Mutants of a minibinder against a bacterial phosphatase-domain protein

The target was a bacterial phosphotyrosine protein phosphatase I domain-containing protein.

Target sequence: MMILFVCQSNVGRSQVAHGFFQSMSKHESMTAGTEVEQIMAEYPAPTRMVKDDPRHRNSIPYMKGQGIDISENLRDQLTQEMVVEVDRVIVMADRETWPDYLRSADNVTAWDMTDPVGRDAEFAGQIFDEIKSRVEKLVAEIG

Starting binder: GSKFGNVDISKFLQDFRKRAEEAAKEKGLKVLKSIISYVVFALALKLEKLAKEVDSEEEFVEKMKEIAEETLEEFMKKEKELKKKQ

Co-folded model of the target and the binder:
Amino acid sequence: MMILFVCQSNVGRSQVAHGFFQSMSKHESMTAGTEVEQIMAEYPAPTRMVKDDPRHRNSIPYMKGQGIDISENLRDQLTQEMVVEVDRVIVMADRETWPDYLRSADNVTAWDMTDPVGRDAEFAGQIFDEIKSRVEKLVAEIG
Amino acid sequence: GSKFGNVDISKFLQDFRKRAEEAAKEKGLKVLKSIISYVVFALALKLEKLAKEVDSEEEFVEKMKEIAEETLEEFMKKEKELKKKQ
């Protein structure tokens, strides 16, 4: 089974969910963001790696504390092809950022996860802990 | 950890976010929340670097304010230029 984790930046919530899912499941996962192309166009970076976007400030240290290194994971813009090709899409992005093909897809579940951007590490950690709990339930569900 | 415990960097960054949002709105710029967040986190990393380079809390606060003003000016200049392309 292939799971696609989606947030806005592809630096925090989706990467954290992916890291936990890959550590807990025999199934595969991918990640994407709804706003990656727009950010990269305005603020080009040397690579698409998470470590080259300053918004990694809370997610990389949190995951390192969990024994998981997400620093060289890639940021990818969400595409229609990704949604069509995977078994399930888990979205943690504001509804207003959803492209039409995501709004109309039959394989989408939204997780209402507060965007931790602009918040301190303690608050961000609480959101990431909640994501961990959701991933644990997902892994148990799909076996 | 915070080298200058009497300086509330989190509050300063929250205030900076509000300033950036208000400045963009005042100029009629439609800026994504994620762009503003990117800029806020870029400022945060600059301030972490500054804390390693200075030993005085007074110097840190002075330069922190200067870096924030420069960051806001660069943000506004870039967003105005991007609006011209649209």
């Amino acid at each position: 089974m292939m799971i696609l984790f989606v947030c806005q930046s592809n630096v925090g919530r989706s990467q954290v969910a992916h890291g936990f899912f890959q550590s807990m499941s025999k199934h595969e996962s991918m990640t994407a963001g709804t706003e990656v192309e727009q950010i990269m166009a305005e603020y080009p970076a040397p690579t698409r790696m998470v470590k080259d976007d300053p918004r990694h400030r809370n997610s990389i240290p949190y995951m390192k504390g969990q024994g998981i290194d997400i620093s060289e994971n890639l940021r990818d813009q969400l595409t229609q092809e990704m949604v069509v090709e995977v078994d399930r899409v888990i979205v943690m992005a504001d509804r207003e950022t959803w492209p039409d093909y995501l709004r109309s897809a039959d394989n989408v579940t939204a997780w209402d996860m507060t965007d931790p951007v602009g918040r301190d590490a303690e608050f961000a950690g609480q959101i990431f802990d909640e994501i961990k709990s959701r991933v644990e339930k997902l892994v148990a569900e799909i076996g | 950890g915070s080298k200058f415990g009497n300086v509330d960097i989190s509050k300063f960054l929250q205030d900076f976010r509000k300033r950036a949002e208000e400045a963009a709105k005042e100029k009629g710029l439609k800026v994504l929340k994620s762009i503003i967040s990117y800029v806020v986190f870029a400022l945060a990393l600059k301030l972490e670097k500054l804390a390693k380079e200075v030993d005085s809390e007074e110097e840190f606060v002075e330069k922190m304010k200067e870096i924030a003003e420069e960051t806001l000016e660069e943000f506004m200049k870039k967003e105005k230029e991007l609006k011209k392309k649209q």

All structures and binding effects here came from computation rather than measurement.

1. Together, L32I, F41W and A44Q were predicted to improve binding greatly. Ile32 added target Glu35 to leucine's contact with Gln38. Trp41 stayed against target Pro54 and Arg55 but left Arg57 and Val117, while position 44 moved from target Arg57 to Gly118. The binder's first helix also engaged: Leu13, Gln14 and Arg17 met target Gly118, Arg119 and Asp115, respectively. No single mutation could be credited. This mutant became the template, the running best on which further mutations were made.

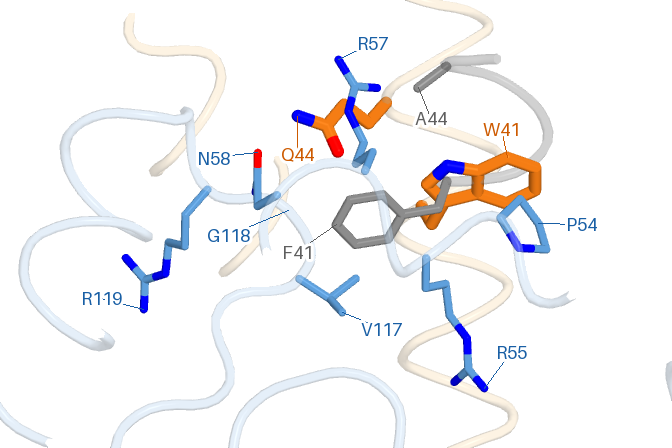
F41W and A44Q near target Pro54, Arg55, Arg57 and Gly118, with old side chains gray, new ones orange and target residues blue. Each close-up shows one of several predicted models, with close polar atoms joined by dashes; the text follows the consensus of the predictions, so the two can differ.

2. Q14E was predicted to impair binding severely. Binder Gln14 had rested against target Arg119, but glutamate only grazed it, despite the complementary charge. The salt bridge from binder Arg17 to target Asp115 and the contact from binder Leu13 to target Gly118 also went, suggesting that the first helix had loosened. The template was kept.

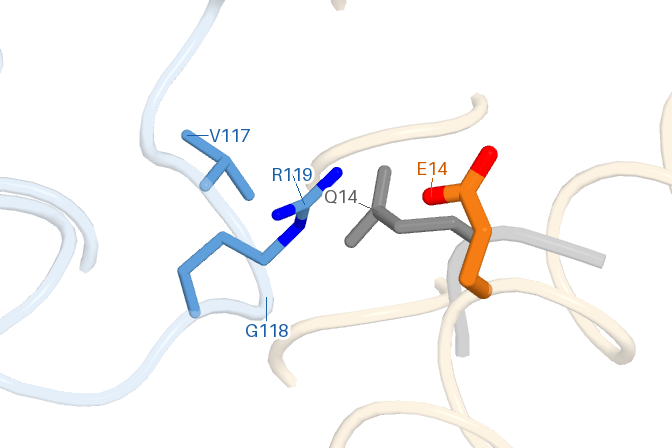
Q14E beside target Val117, Gly118 and Arg119.

3. With the reversion Q44A, the modelled interface deteriorated sharply. Binder Gln44 had lain against target Gly118, and without it the binder could not be placed reliably. Glutamine therefore seemed important in this template, which had tryptophan at position 41, and it stayed.

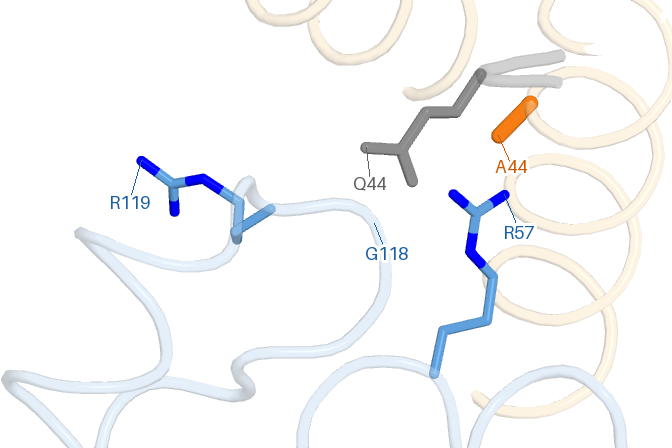
Q44A near target Arg57, Gly118 and Arg119.

4. E79H was predicted to diminish binding greatly and was dropped. Binder Glu79 had sat near the like-charged target Glu42, yet replacing it with histidine left no dependable binding arrangement. The contacts did not explain why.

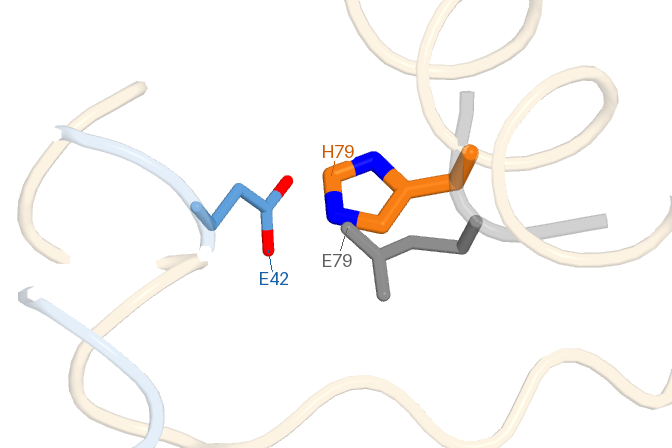
E79H and target Glu42.

5. The combination of I32H, K33S and W41Q was predicted to impair binding. His32 hydrogen-bonded to target Glu35 and Gln38, and Gln41 added target Val117 to tryptophan's partners. However, Ser33 lost lysine's salt bridges to target Asp94 and Glu96, and the first-helix contacts gained in mutant 1 disappeared. Removing a positive charge from that acidic patch plausibly contributed. The template stood.

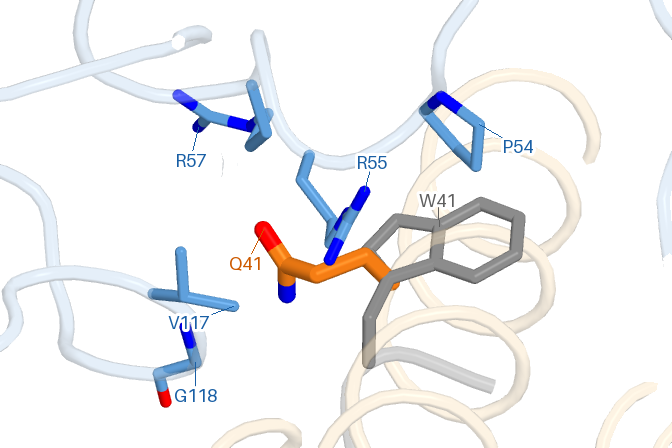
W41Q beside target Pro54, Arg55 and Val117.

6. Under L13V and Y38R, the modelled interface deteriorated badly, and neither was kept. Binder Leu13 had touched target Gly118, while binder Tyr38 had nestled among target Ile39, Tyr43, Pro54 and Arg55. The mutant could not be positioned with confidence. Arginine may have suited that largely nonpolar site poorly, especially beside another arginine, though the shorter valine could also have mattered.

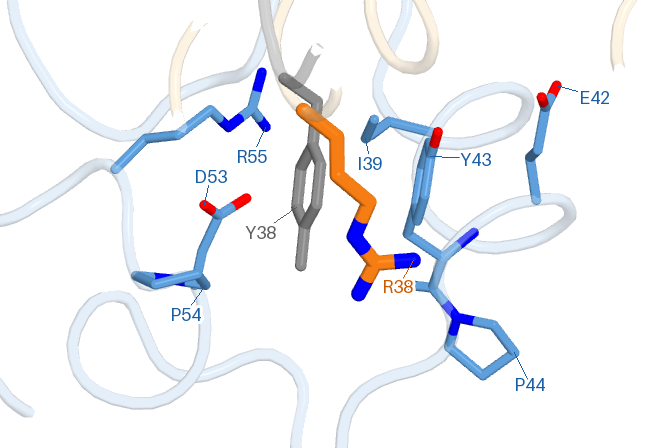
Y38R, laid onto the template's pose, among target Ile39, Tyr43, Pro54 and Arg55.

7. S10D with I35M was predicted to diminish binding substantially. Where serine had made only glancing contact, Asp10 formed a salt bridge with target Arg119 but also approached the acidic Asp120. Met35 retained isoleucine's target partners, Ile39, Glu42 and Tyr43. Binder Leu13 and Arg17 again lost their contacts, which may have outweighed the new bridge. Both mutations were discarded.

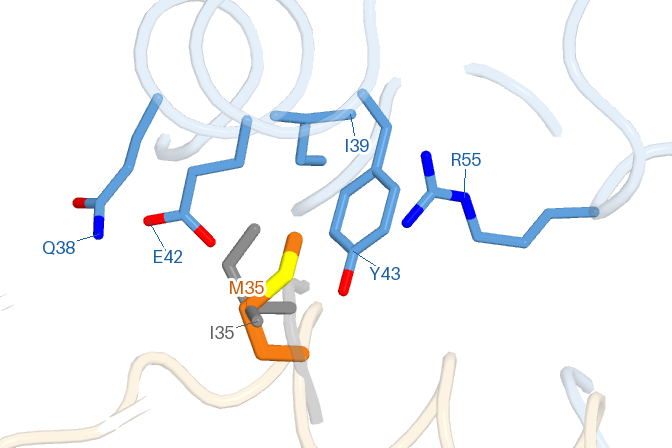
I35M beside target Ile39, Glu42 and Tyr43.

8. Pairing K33Y with I35E was predicted to impair binding heavily, so the template remained. No trustworthy pose emerged. Tyrosine could not replace the salt bridges from binder Lys33 to target Asp94 and Glu96, and Glu35 put an acid where the binder's isoleucine had lain against target Ile39, Glu42 and Tyr43. Either could have been responsible.

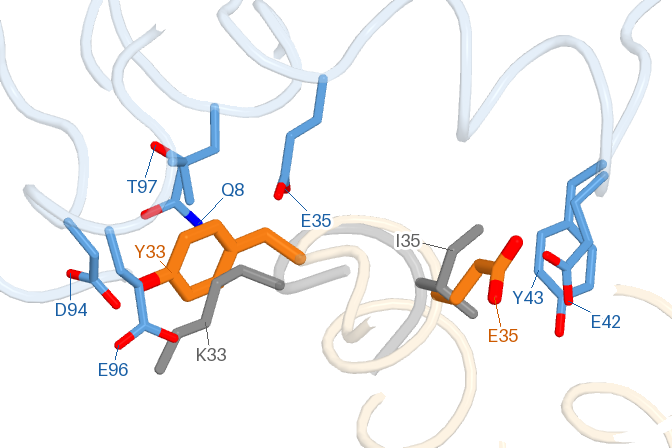
K33Y and I35E, laid onto the template's pose, near target Glu42, Tyr43, Asp94 and Glu96.

9. E79M was predicted to boost binding, and this mutant became the template. Methionine made no lasting target contact but removed the like charge near target Glu42. Elsewhere, binder Lys25 gained a salt bridge to target Glu96. Relief of repulsion could not be the whole explanation, since histidine had also removed the acid; methionine's greater preference for helices may have helped.

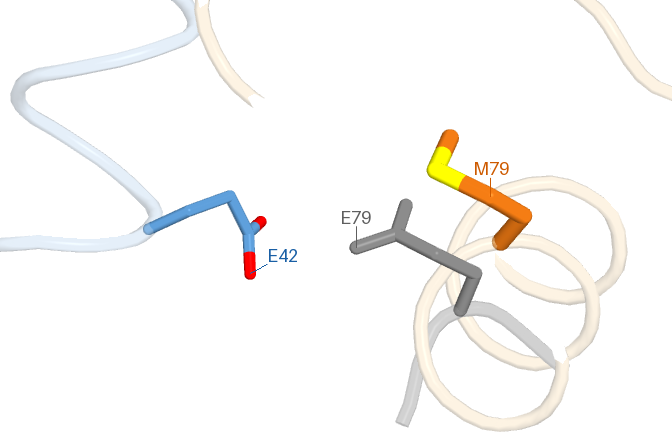
E79M and target Glu42.

10. The modelled interface deteriorated greatly with Q44E and K78L, which were rejected. Binder Gln44 had touched target Gly118, and binder Lys78 had formed a salt bridge with target Glu42 while leaning on Tyr43. The mutant's placement was too uncertain to show whether the added acid or the lost lysine mattered more.

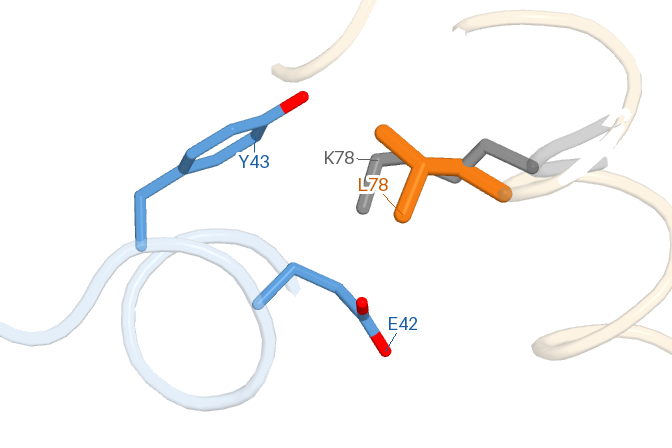
K78L beside target Glu42 and Tyr43.

11. S10M plus S34A was predicted to diminish binding and was set aside. Met10 exchanged serine's hydrogen bond to the target Gly118 backbone for packing against Arg119 and Asp120. Ala34 preserved the backbone hydrogen bonds but lost the hydroxyl's bonds to target Ser9 and Glu35. Small polar side chains seemed useful at one or both positions.

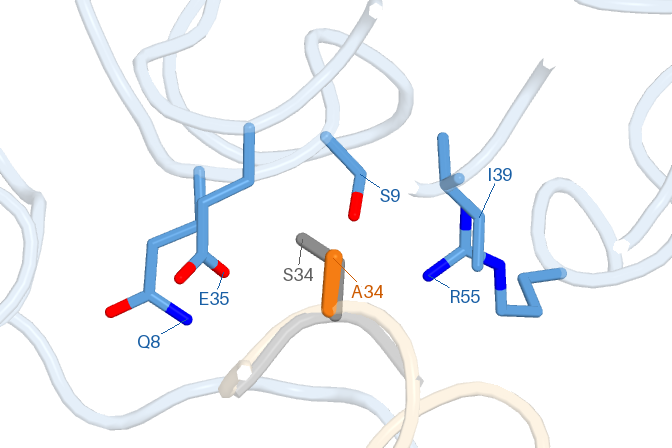
S34A near target Ser9, Glu35, Ile39 and Arg55.

12. With W41E and Q44A, the modelled interface improved, and both entered the template. Glu41 kept tryptophan's contacts with target Pro54 and Arg55, reached Val117, formed a salt bridge with Arg57 and hydrogen-bonded to the Gly118 backbone. Ala44 settled against target Arg57, while binder Arg17 lost its bridge to target Asp115. Q44A alone had been very costly in mutant 3, so its effect apparently depended on context; perhaps Glu41 took over the hold on target Gly118.

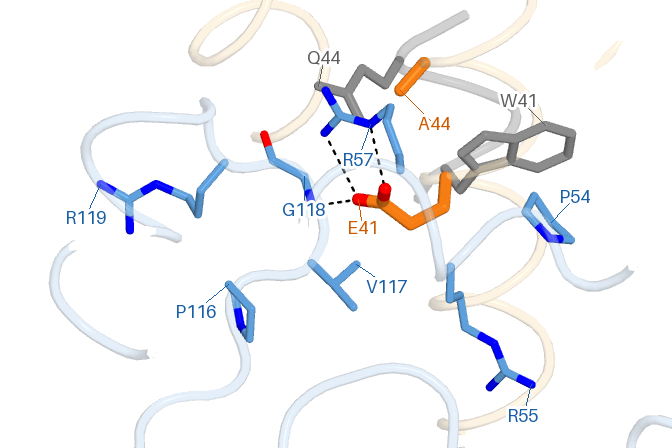
W41E and Q44A among target Pro54, Arg55, Arg57, Val117 and Gly118.

13. L13Y, E41D and K85A were jointly predicted to impair binding severely, and none was retained. Tyr13 only brushed target Gly118, where leucine had packed, and Ala85 gave up a salt bridge to target Glu42. Asp41 reproduced glutamate's contacts, although binder Ser10 lost its bond to target Gly118. The cost could not be assigned to the shorter acid or to either other mutation.

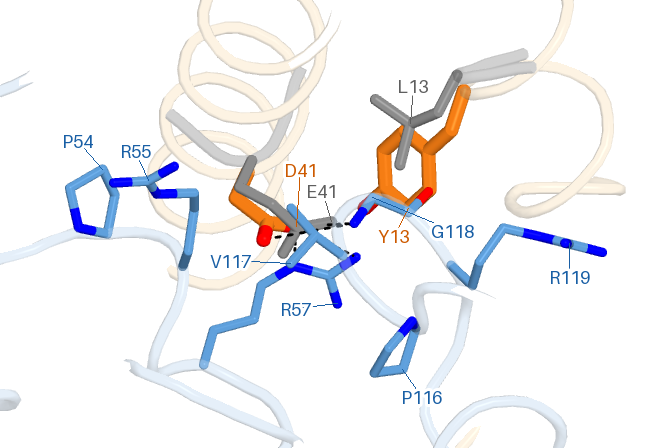
E41D and L13Y near target Arg57, Val117 and Gly118.

14. S10E, I35H and K78I left predicted binding about the same, and the template stayed. Glu10 traded serine's bond to target Gly118 for a salt bridge with Arg119 and a backbone bond to the like-charged Asp120. Ile78 kept target Tyr43 but lost lysine's bonds to Glu42, while His35 shifted from target Tyr43 to Ile39 and a hydrogen bond with Glu42. Gains and losses may have cancelled.

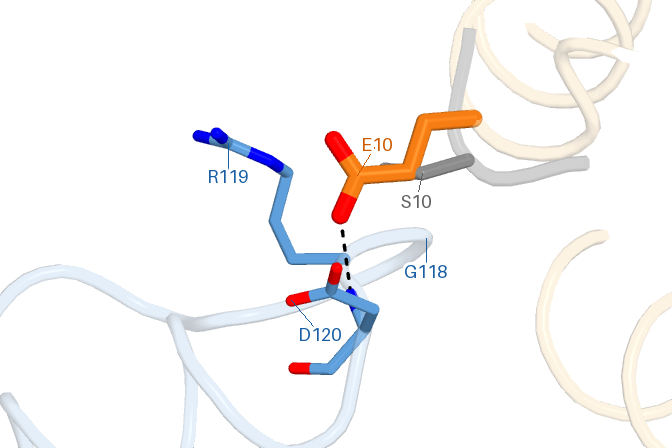
S10E beside target Gly118, Arg119 and Asp120.

15. A42I was predicted to diminish binding. Both side chains touched target Pro54, but with isoleucine, binder Ser10, Ser34 and Val40 lost contacts with target Gly118, Gln38 and Val117, respectively. The branched side chain probably shifted the binder's seating, and alanine was kept.

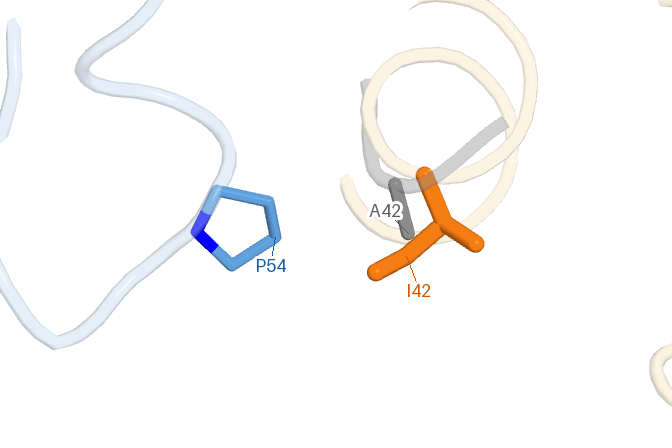
A42I and target Pro54.

16. After S10R and I35W, the modelled interface deteriorated markedly. Arg10 lost serine's bond to target Gly118 and found no stable partner. Trp35 spread beyond target Tyr43 to Glu42 and the Gln38 backbone, while binder Lys78 lost its salt bridge to target Glu42. Crowding by tryptophan or repulsion between binder Arg10 and target Arg119 were possible causes. Neither mutation was adopted.

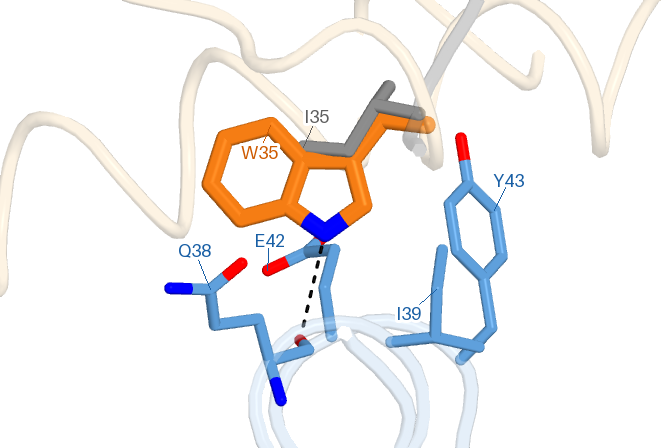
I35W among target Gln38, Ile39, Glu42 and Tyr43.

17. Predicted binding was essentially unchanged by G5P and D15N. Neither binder position, one in a loop and the other in the first helix, held onto the target before or after. The template was retained.

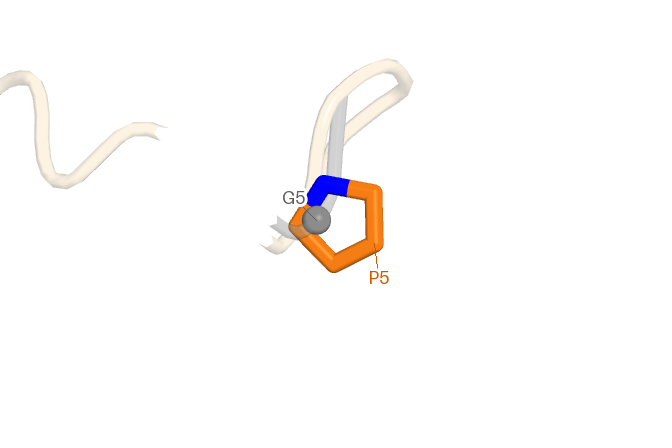
G5P, with no target residue near enough to draw.

18. L47I with K78H made little difference to predicted binding and was not carried forward. Binder position 47 had no persistent target contact either way. His78 hydrogen-bonded to target Glu42 and lay against Tyr43, apparently covering much of lysine's role without a salt bridge.

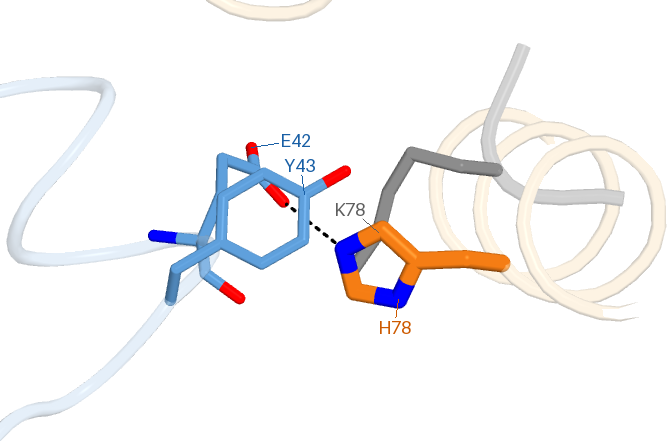
K78H beside target Glu42 and Tyr43.

19. With S37D and K84A, the modelled interface held roughly steady, leaving the template in place. Asp37 kept serine's contact with target Val117 but sat near the acidic Asp115. Binder Lys33 gained a bridge to that aspartate and lost the one to target Glu96, perhaps offsetting the repulsion. Binder position 84 had no regular target partner in either form.

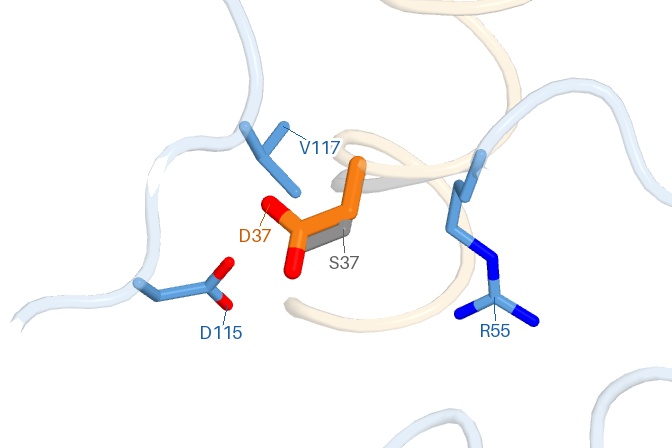
S37D near target Arg55, Asp115 and Val117.

The best design overall was mutant 12, which differed from the start by L32I, F41E and E79M. Its interface was modelled with confidence, and it was predicted to bind far better than the starting binder.

Final binder: GSKFGNVDISKFLQDFRKRAEEAAKEKGLKVIKSIISYVVEALALKLEKLAKEVDSEEEFVEKMKEIAEETLEEFMKKMKELKKKQ

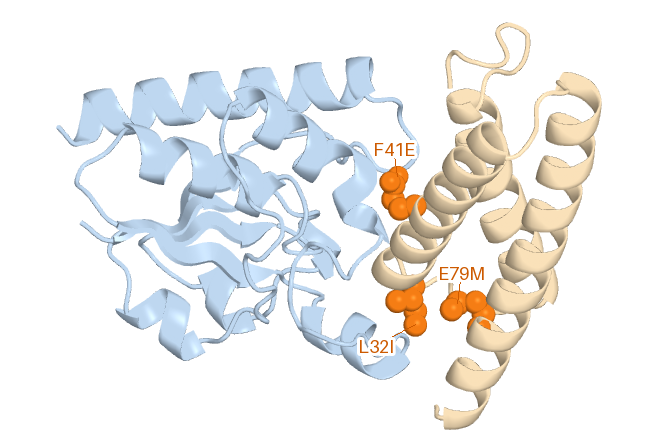
The whole final complex, with the target pale blue, the binder pale orange and side chains that differ from the start as orange spheres.

The predictions favored an interface carried by the binder's second helix. Its aromatic Tyr38 lay against target Ile39, Tyr43 and Pro54. Glu41, paired with Ala44, linked target Arg57 to the Gly118 backbone, supported by binder Leu45 and Glu48 on the same arginine. A small Ala42 suited target Pro54. Less directly, combined mutations supported a positive Lys33 facing target Asp94 and Glu96, a hydrogen-bonding binder Ser34, and a medium-sized side chain at binder position 35.

On the flanks, the models favored binder Ser10, Leu13 and a neutral Gln14 along target Gly118 and Arg119, hydrogen-bonding or positive partners for target Glu42, and methionine at binder position 79. They disfavored Glu14, Ile42 and His79 in the binder, as well as Ala44 alongside Trp41. Replacing binder Lys33 or Tyr38, or putting glutamate, methionine or tryptophan at position 35, also looked risky, though each was tried only together with other mutations.